# Side-chain preferences of a nanobody directed at a DUF3168 protein

The target is a DUF3168 domain-containing protein from an unclassified Massilia, possibly a single domain of it: MTILAAFLALVDPIMDGRAYRGVAPDGVQAPYAVFARVASVPGVTLDENGGADNESETRIQLDIYGAAGDVDARAAAVRSALKTWHISNVIQLELDSYESEVKLHRTMLDIATIHQ

The starting nanobody, numbered sequentially along its chain, is: QVQLVESGGGLVQAGGSLRLSCAASGNISSLNIVGWYRQTPGSQRELVATIILSKYYKAGNTNYVDSVKGRFTISGDNAKNTVYLQMSSLKPEDTAVYYCNLKNFLESSGDEYEYWGQGTQVTVSS

Backbone model:
Amino acid sequence: MTILAAFLALVDPIMDGRAYRGVAPDGVQAPYAVFARVASVPGVTLDENGGADNESETRIQLDIYGAAGDVDARAAAVRSALKTWHISNVIQLELDSYESEVKLHRTMLDIATIHQ
Amino acid sequence: QVQLVESGGGLVQAGGSLRLSCAASGNISSLNIVGWYRQTPGSQRELVATIILSKYYKAGNTNYVDSVKGRFTISGDNAKNTVYLQMSSLKPEDTAVYYCNLKNFLESSGDEYEYWGQGTQVTVSS
Repeated sequence: MTILAAFLALVDPIMDGRAYRGVAPDGVQAPYAVFARVASVPGVTLDENGGADNESETRIQLDIYGAAGDVDARAAAVRSALKTWHISNVIQLELDSYESEVKLHRTMLDIATIHQ
Repeated sequence: QVQLVESGGGLVQAGGSLRLSCAASGNISSLNIVGWYRQTPGSQRELVATIILSKYYKAGNTNYVDSVKGRFTISGDNAKNTVYLQMSSLKPEDTAVYYCNLKNFLESSGDEYEYWGQGTQVTVSS
């Protein structure tokens, strides 16, 4: 299972089946989320034996759209799920915005994952 | 307010099976993350398994610690507001008090609430 497939499996139940890689379908109802792999920063940490760790880093941007309470609840659930997820991760950044043209709140999570 | 009641614990021989139940009652929102934790005397509670549950999405996401993968299965029954932990191939090392944890996420406000059950003892004899 790829890291993005594993991430979808985690967030899709939180989004009631409305989590999409790359772009949401035309006409999707809120709340929904879109996520994508963003540019990776190469990072190799040498172990105490001088060898490279056998791990990959993938940065995922997750955008959650919806009414304010809905977005806040879904983001809180994602944060909670990530704390107990078997894949090592760190939320690097969170940003909130309001998309006035479509009257939706947006929360963005920038998540670094470390996986084999 | 949510209340959690665990049941199904007991004494079982190594290699045996038990099914734990966590029944939730009270005002439960549509989005919850439910977990089983266990604790031995003198240690901190350790995660065992989690499931993400929503009333509007039938397939939950499950997560297990390595020590129980392939032996334990977490599942939910939304109609009964109950989460189960099916434990098989039990080992003496699985002896602990097992606690149910429920995190409840309110879509109207964005608030998060956390609840714990009183625990159920599981004892695995060699």

The site comprises two helical stretches of the target, Ala9 to Ile14 and Gly69 to Thr84, and the loop residues Asp16, Gly17, Trp85 and His86. All structures and binding effects described here are computed predictions, not experimental findings. Each variant is made from, and compared with, the best nanobody so far, called the parent sequence.

## The CDR3 periphery and the Asp16 loop

The first variant, D111E, lengthens a CDR3 aspartate that has no stable contact with the target. Its predicted affinity exceeds that of the parent sequence, and it is carried forward. Glu111 is equally detached, and the nanobody's Lys103 loses its hydrogen bond to target Ser80, so the contacts do not explain the gain.

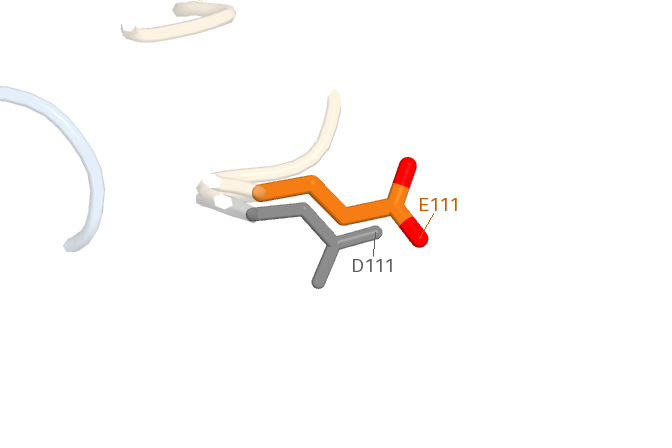
D111E, with the old side chain gray and the new one orange; target residues, blue in these close-ups, are too distant to appear. Each close-up shows one of several predicted models, with close polar atoms joined by dashes; the discussion ignores those that don't recur across predictions.

The next variant combines Y56N, K103L and L106R. Tyr56 rests on the target's Asp16, while Lys103 grazes its Ser80 and Leu106 its Gly69 and Ala73. The modelled association strengthens, and all three substitutions are kept. Asn56 hydrogen-bonds to Asp16 through side chain and backbone, and Leu103 and Arg106 remain marginal. Nearby, the nanobody's Ser54 gains a bond to the target's Pro13 backbone, and its Tyr57 trades a bond to Asp12 for one to Asp16. This richer polar network may contribute, although no substitution is isolated.

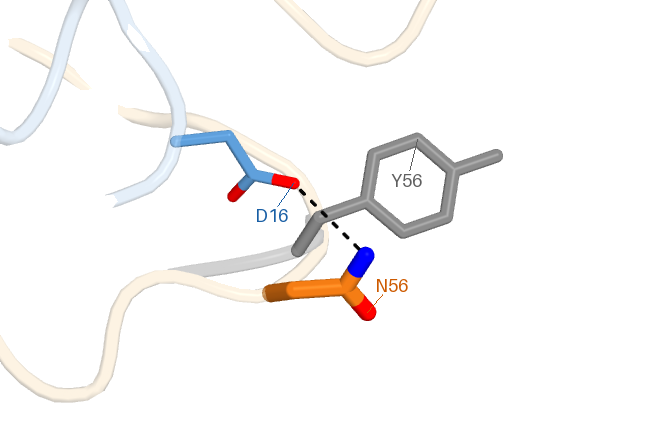
Y56N beside target Asp16.

## The helical face and the CDR2 contacts

I33Y, T50Q and G110D alter Ile33, which lies against target Ala77, Ser80 and Ala81; Thr50, against Thr84; and Gly110, at the fringe of Gly69, Asp72 and Ala73. A large impairment is predicted. No reliable binding arrangement emerges, so the cause is uncertain: larger side chains may crowd the helix, or Asp110 may be repelled by Asp72.

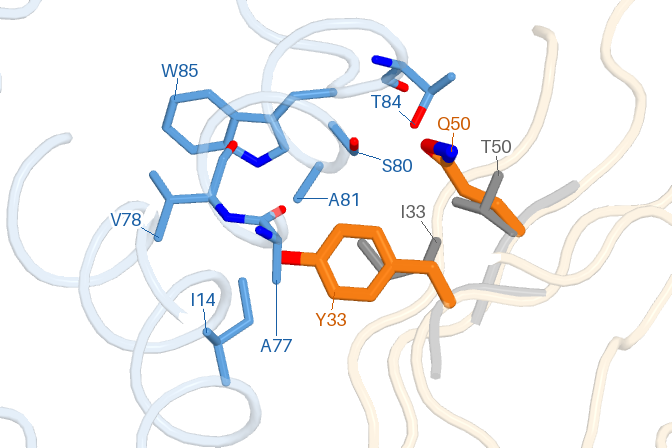
I33Y and T50Q, superposed on the parent pose, with target Ala77, Ser80, Ala81 and Thr84.

I52M and Y57K replace Ile52, which covers target Pro13 and Ile14, and Tyr57, which spans Asp12, Pro13 and Gly17 and bonds to Asp16 through its backbone. Predicted binding suffers greatly. Met52 retains only Ile14, Lys57 makes no lasting contact, and the nanobody's Asn56 loses its bonds to Asp16. Despite the nearby acids, a flexible cation seems a poor replacement for the ring.

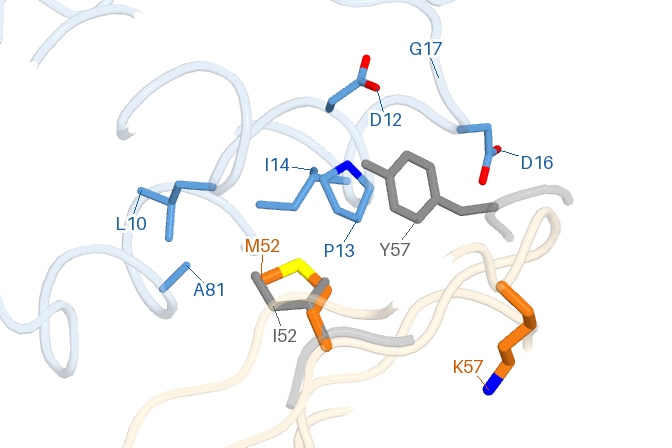
I52M and Y57K near target Asp12, Pro13, Ile14 and Asp16.

In CDR3, F105G, S108D and S109A change Phe105, seated on target Ala76 and Ala77, and two serines that brush Gly69. Expected affinity is severely compromised, and the complex cannot be modelled with confidence. Glycine would leave the alanines uncovered and loosen the loop, though the other substitutions may share responsibility.

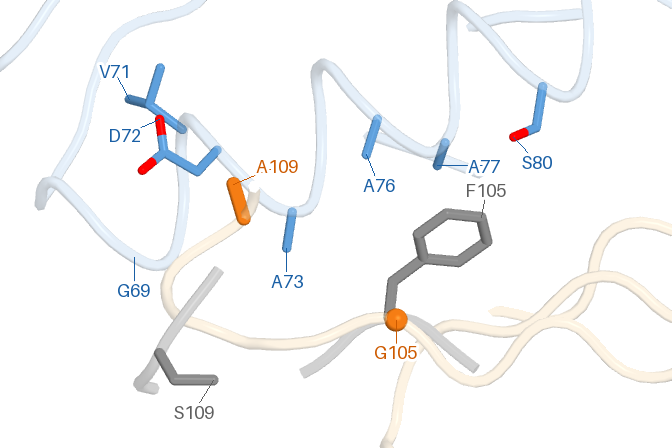
F105G and S109A, superposed on the parent pose, with target Gly69, Ala76 and Ala77.

I33M, N56S and Y57F revisit Ile33 on the helix, Asn56 at target Asp16 and Tyr57 over Pro13. The computed affinity trails that of the parent sequence. Met33 shifts from target Ala77 toward Thr84, Ser56 touches Asp16 without bonding, and Phe57 hardly reaches Pro13. Framework contacts with the target's Ala9, Leu10 and His86 also diminish, suggesting that even conservative changes can unsettle the fit.

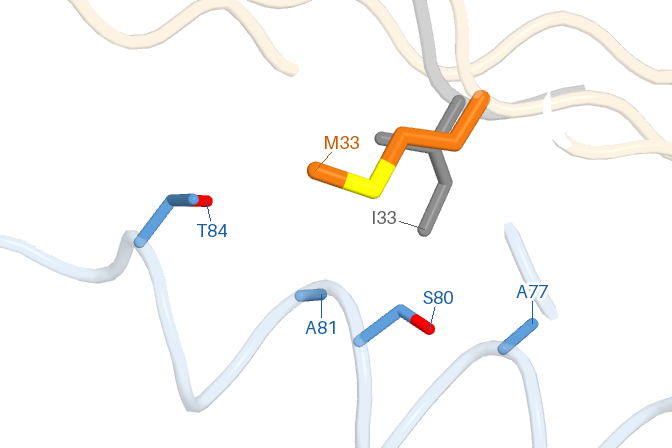
I33M against target Ala77, Ser80, Ala81 and Thr84.

S54L and L103I replace Ser54, hydrogen-bonded to target Asp16 and the Pro13 backbone, and Leu103, at the edge of Ser80. The predicted association weakens sharply. Ile103 stays peripheral, whereas Leu54 merely leans on Asp16, and the nanobody's Asn56 also loses its bonds there. Depriving a carboxylate of its polar partners is the likely cost.

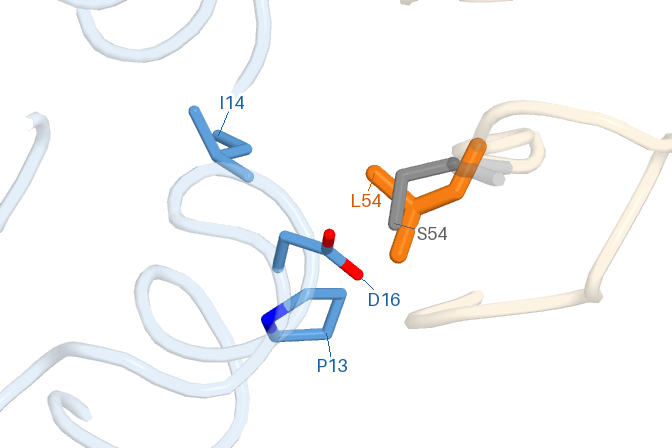
S54L beside target Pro13, Ile14 and Asp16.

I52L, S54T and Y57W preserve the chemical class of three CDR2 residues that together engage the target from Asp12 to Gly17. A major impairment is the modelled result. Leu52 keeps Pro13 and Ile14, but Thr54 forms no hydrogen bonds, Trp57 has no persistent contact, and Asn56 leaves Asp16. Shape appears to matter here as much as chemistry.

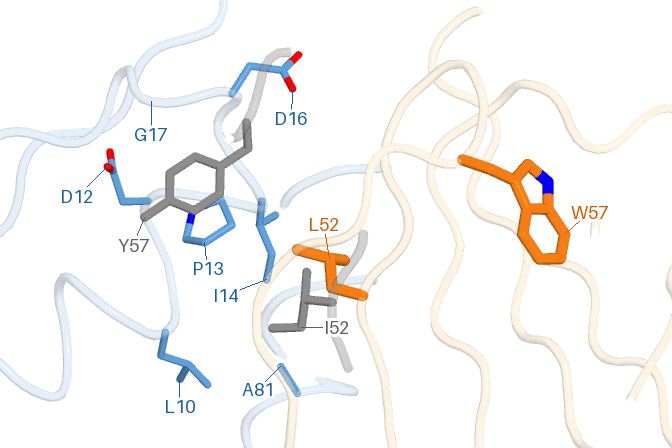
I52L and Y57W near target Asp12, Pro13, Ile14 and Asp16.

I33H and F105L change two residues that meet at target Ala77, with Ile33 extending to Ser80 and Ala81 and Phe105 to Ala76. Binding is predicted to suffer heavily, and no dependable pose is found. A polar imidazole may suit this largely apolar surface poorly, and leucine may cover less of it than phenylalanine.

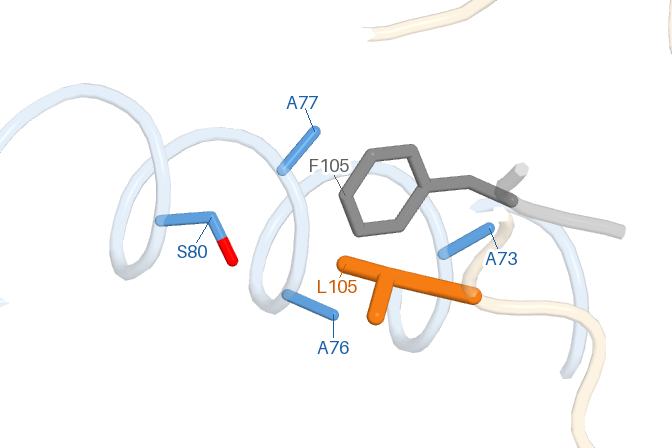
F105L, superposed on the parent pose, over target Ala73, Ala76, Ala77 and Ser80.

## The Asp70–Arg74 end of the helix and the apolar patches

N104D and E107L alter Asn104, which has no regular target contact, and Glu107, which forms a salt bridge with target Arg74 and both packs and pairs backbones with Asp70. Predicted affinity improves, and this variant becomes the parent sequence. Asp104 remains uninvolved, while Leu107 keeps the backbone bond and lies against Arg74. Apolar packing and removal of a charge beside Asp70 may outweigh the lost salt bridge. CDR2 also readjusts: Ile52 moves from target Pro13 to Leu10, Tyr57 regains its Asp12 bond, and Ser54 and Asn56 lose their backbone-mediated bonds.

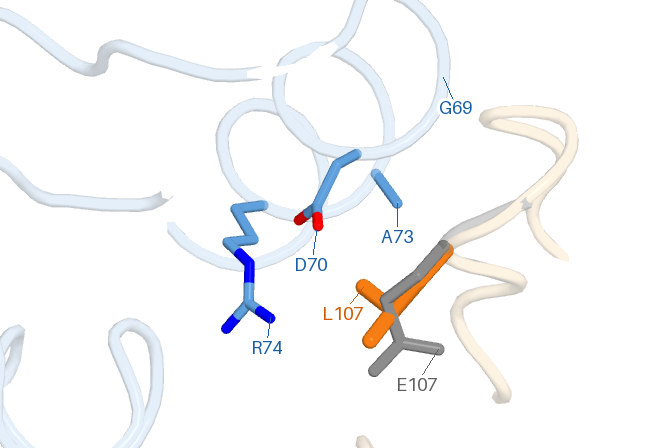
E107L with target Gly69, Asp70, Ala73 and Arg74.

I52F and E112V replace Ile52, now on target Leu10 and Ile14, and Glu112, which skims Ala76 and Ser80. The modelled affinity falls below that of the parent sequence. Val112 only brushes Ala76, and Phe52 exchanges Leu10 for Pro13. The nanobody's Leu31, Ile33 and Asn56 lose packing, perhaps because the ring pushes the surfaces apart.

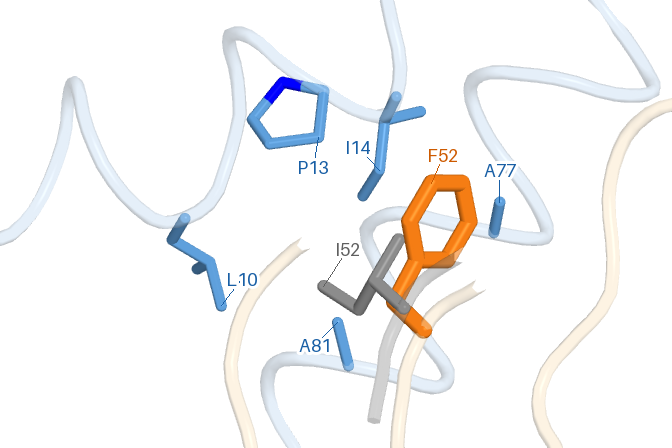
I52F among target Leu10, Pro13 and Ile14.

D104N and R106Y change Asp104, which stands clear of the target, and Arg106, in slight contact with its Gly69 and Ala73. The predicted association is essentially unaltered, and the parent sequence is retained. Both positions stay peripheral, although the nanobody's Glu112 gains a bond to target Ser80. That Asn104 can return hints that E107L drove the earlier gain, though R106Y confounds the comparison.

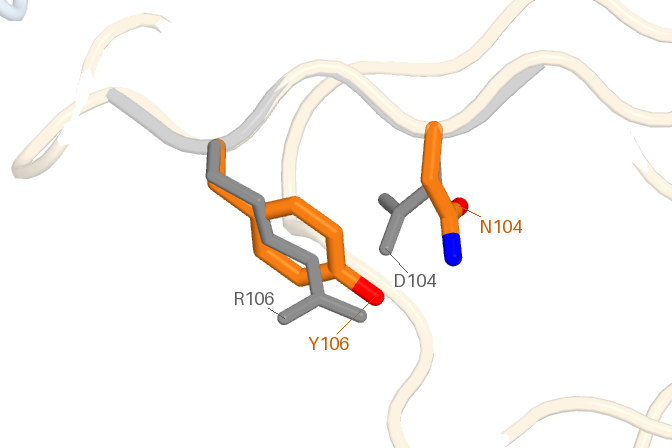
D104N and R106Y, with no target residue near enough to draw.

L31H, L103E and R106A affect Leu31, which contacts target Ile14, and the marginal Leu103 and Arg106. The prediction is a severe impairment, with no trustworthy pose. Since position 106 has accommodated varied side chains, polarity against Ile14 or a new acid at 103 seems the likelier cause.

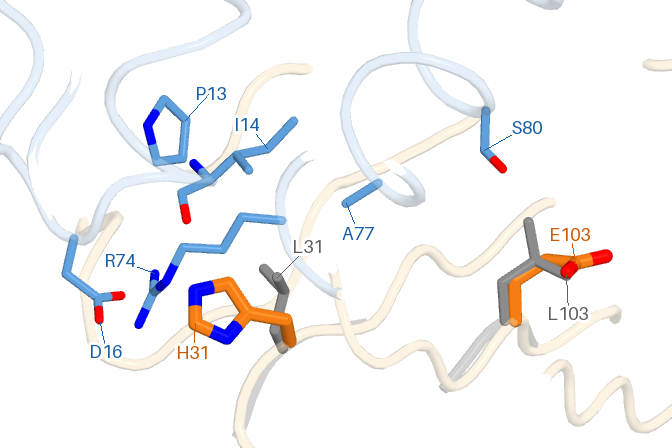
L31H and L103E, superposed on the parent pose, near target Ile14, Ala77 and Ser80.

F105R alone replaces the ring lying on target Ala76 and Ala77. Computed binding suffers greatly, and the nanobody cannot be placed reliably. This isolates the importance of position 105: like the glycine and leucine variants, it is consistent with a need for a broad apolar surface over the alanines.

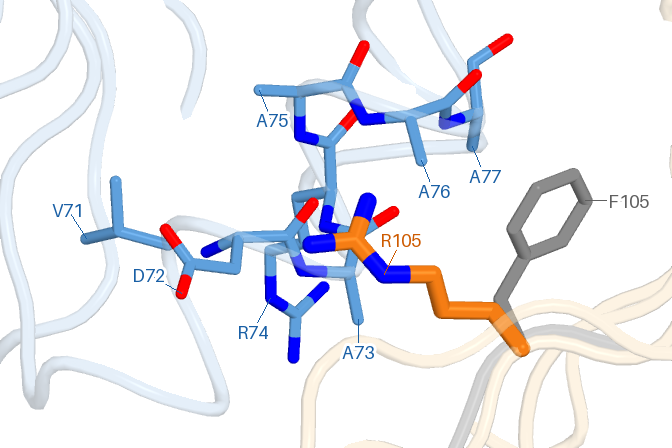
F105R, superposed on the parent pose, near target Ala73, Ala76 and Ala77.

D104E, L107R and E111D change two acids without stable target contacts, together with Leu107, which adjoins target Asp70 and Arg74. Expected affinity is badly compromised, and no convincing complex forms. Arg107 may be repelled by Arg74, but the variant also undoes the favorable D111E.

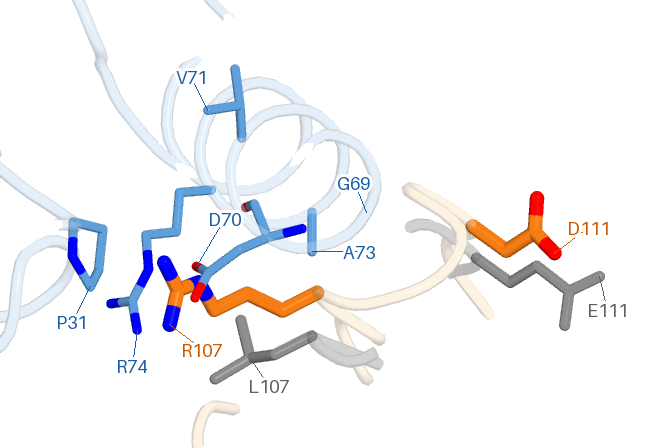
L107R and E111D, superposed on the parent pose, with target Asp70, Ala73 and Arg74.

## The interface as a whole

The best design carries Y56N, K103L, N104D, L106R, E107L and D111E. It has a confidently modelled interface and is predicted to bind far better than the starting nanobody: QVQLVESGGGLVQAGGSLRLSCAASGNISSLNIVGWYRQTPGSQRELVATIILSKNYKAGNTNYVDSVKGRFTISGDNAKNTVYLQMSSLKPEDTAVYYCNLLDFRLSSGEEYEYWGQGTQVTVSS

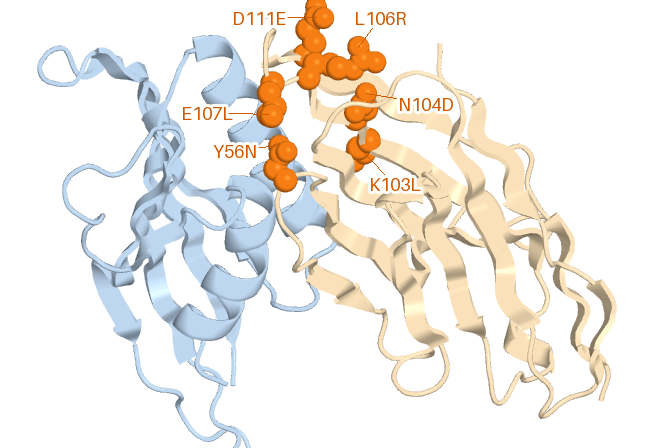
The final complex, with the target pale blue, the nanobody pale orange and the substituted side chains as orange spheres.

The predictions favor closely fitted apolar side chains on the target's helices: the nanobody's Phe105 over Ala76 and Ala77, Ile33 on Ala77, Ser80 and Ala81, and Leu31 and Ile52 around Ile14. At the target's Asp16 they favor small polar residues, Ser54 and Asn56, with Tyr57 covering Pro13 and bonding to Asp12. Leucine at 107 suits target Arg74 while preserving the backbone bond to Asp70, and Gly110 pairs backbones with Gly69. The nanobody's Leu47, Thr50, Asn61 and Asn63 complete the interface around target Ala9 and Thr84 to His86, though they are largely untested.

Positions 104 and 106 appear tolerant, and glutamate is preferred to aspartate at 111. The clearest change to avoid is arginine at 105. Variants with several substitutions also argue against removing that ring, placing histidine at 31, enlarging 33 or 52, replacing Ser54 or Tyr57, and setting a positive charge against the target's Arg74.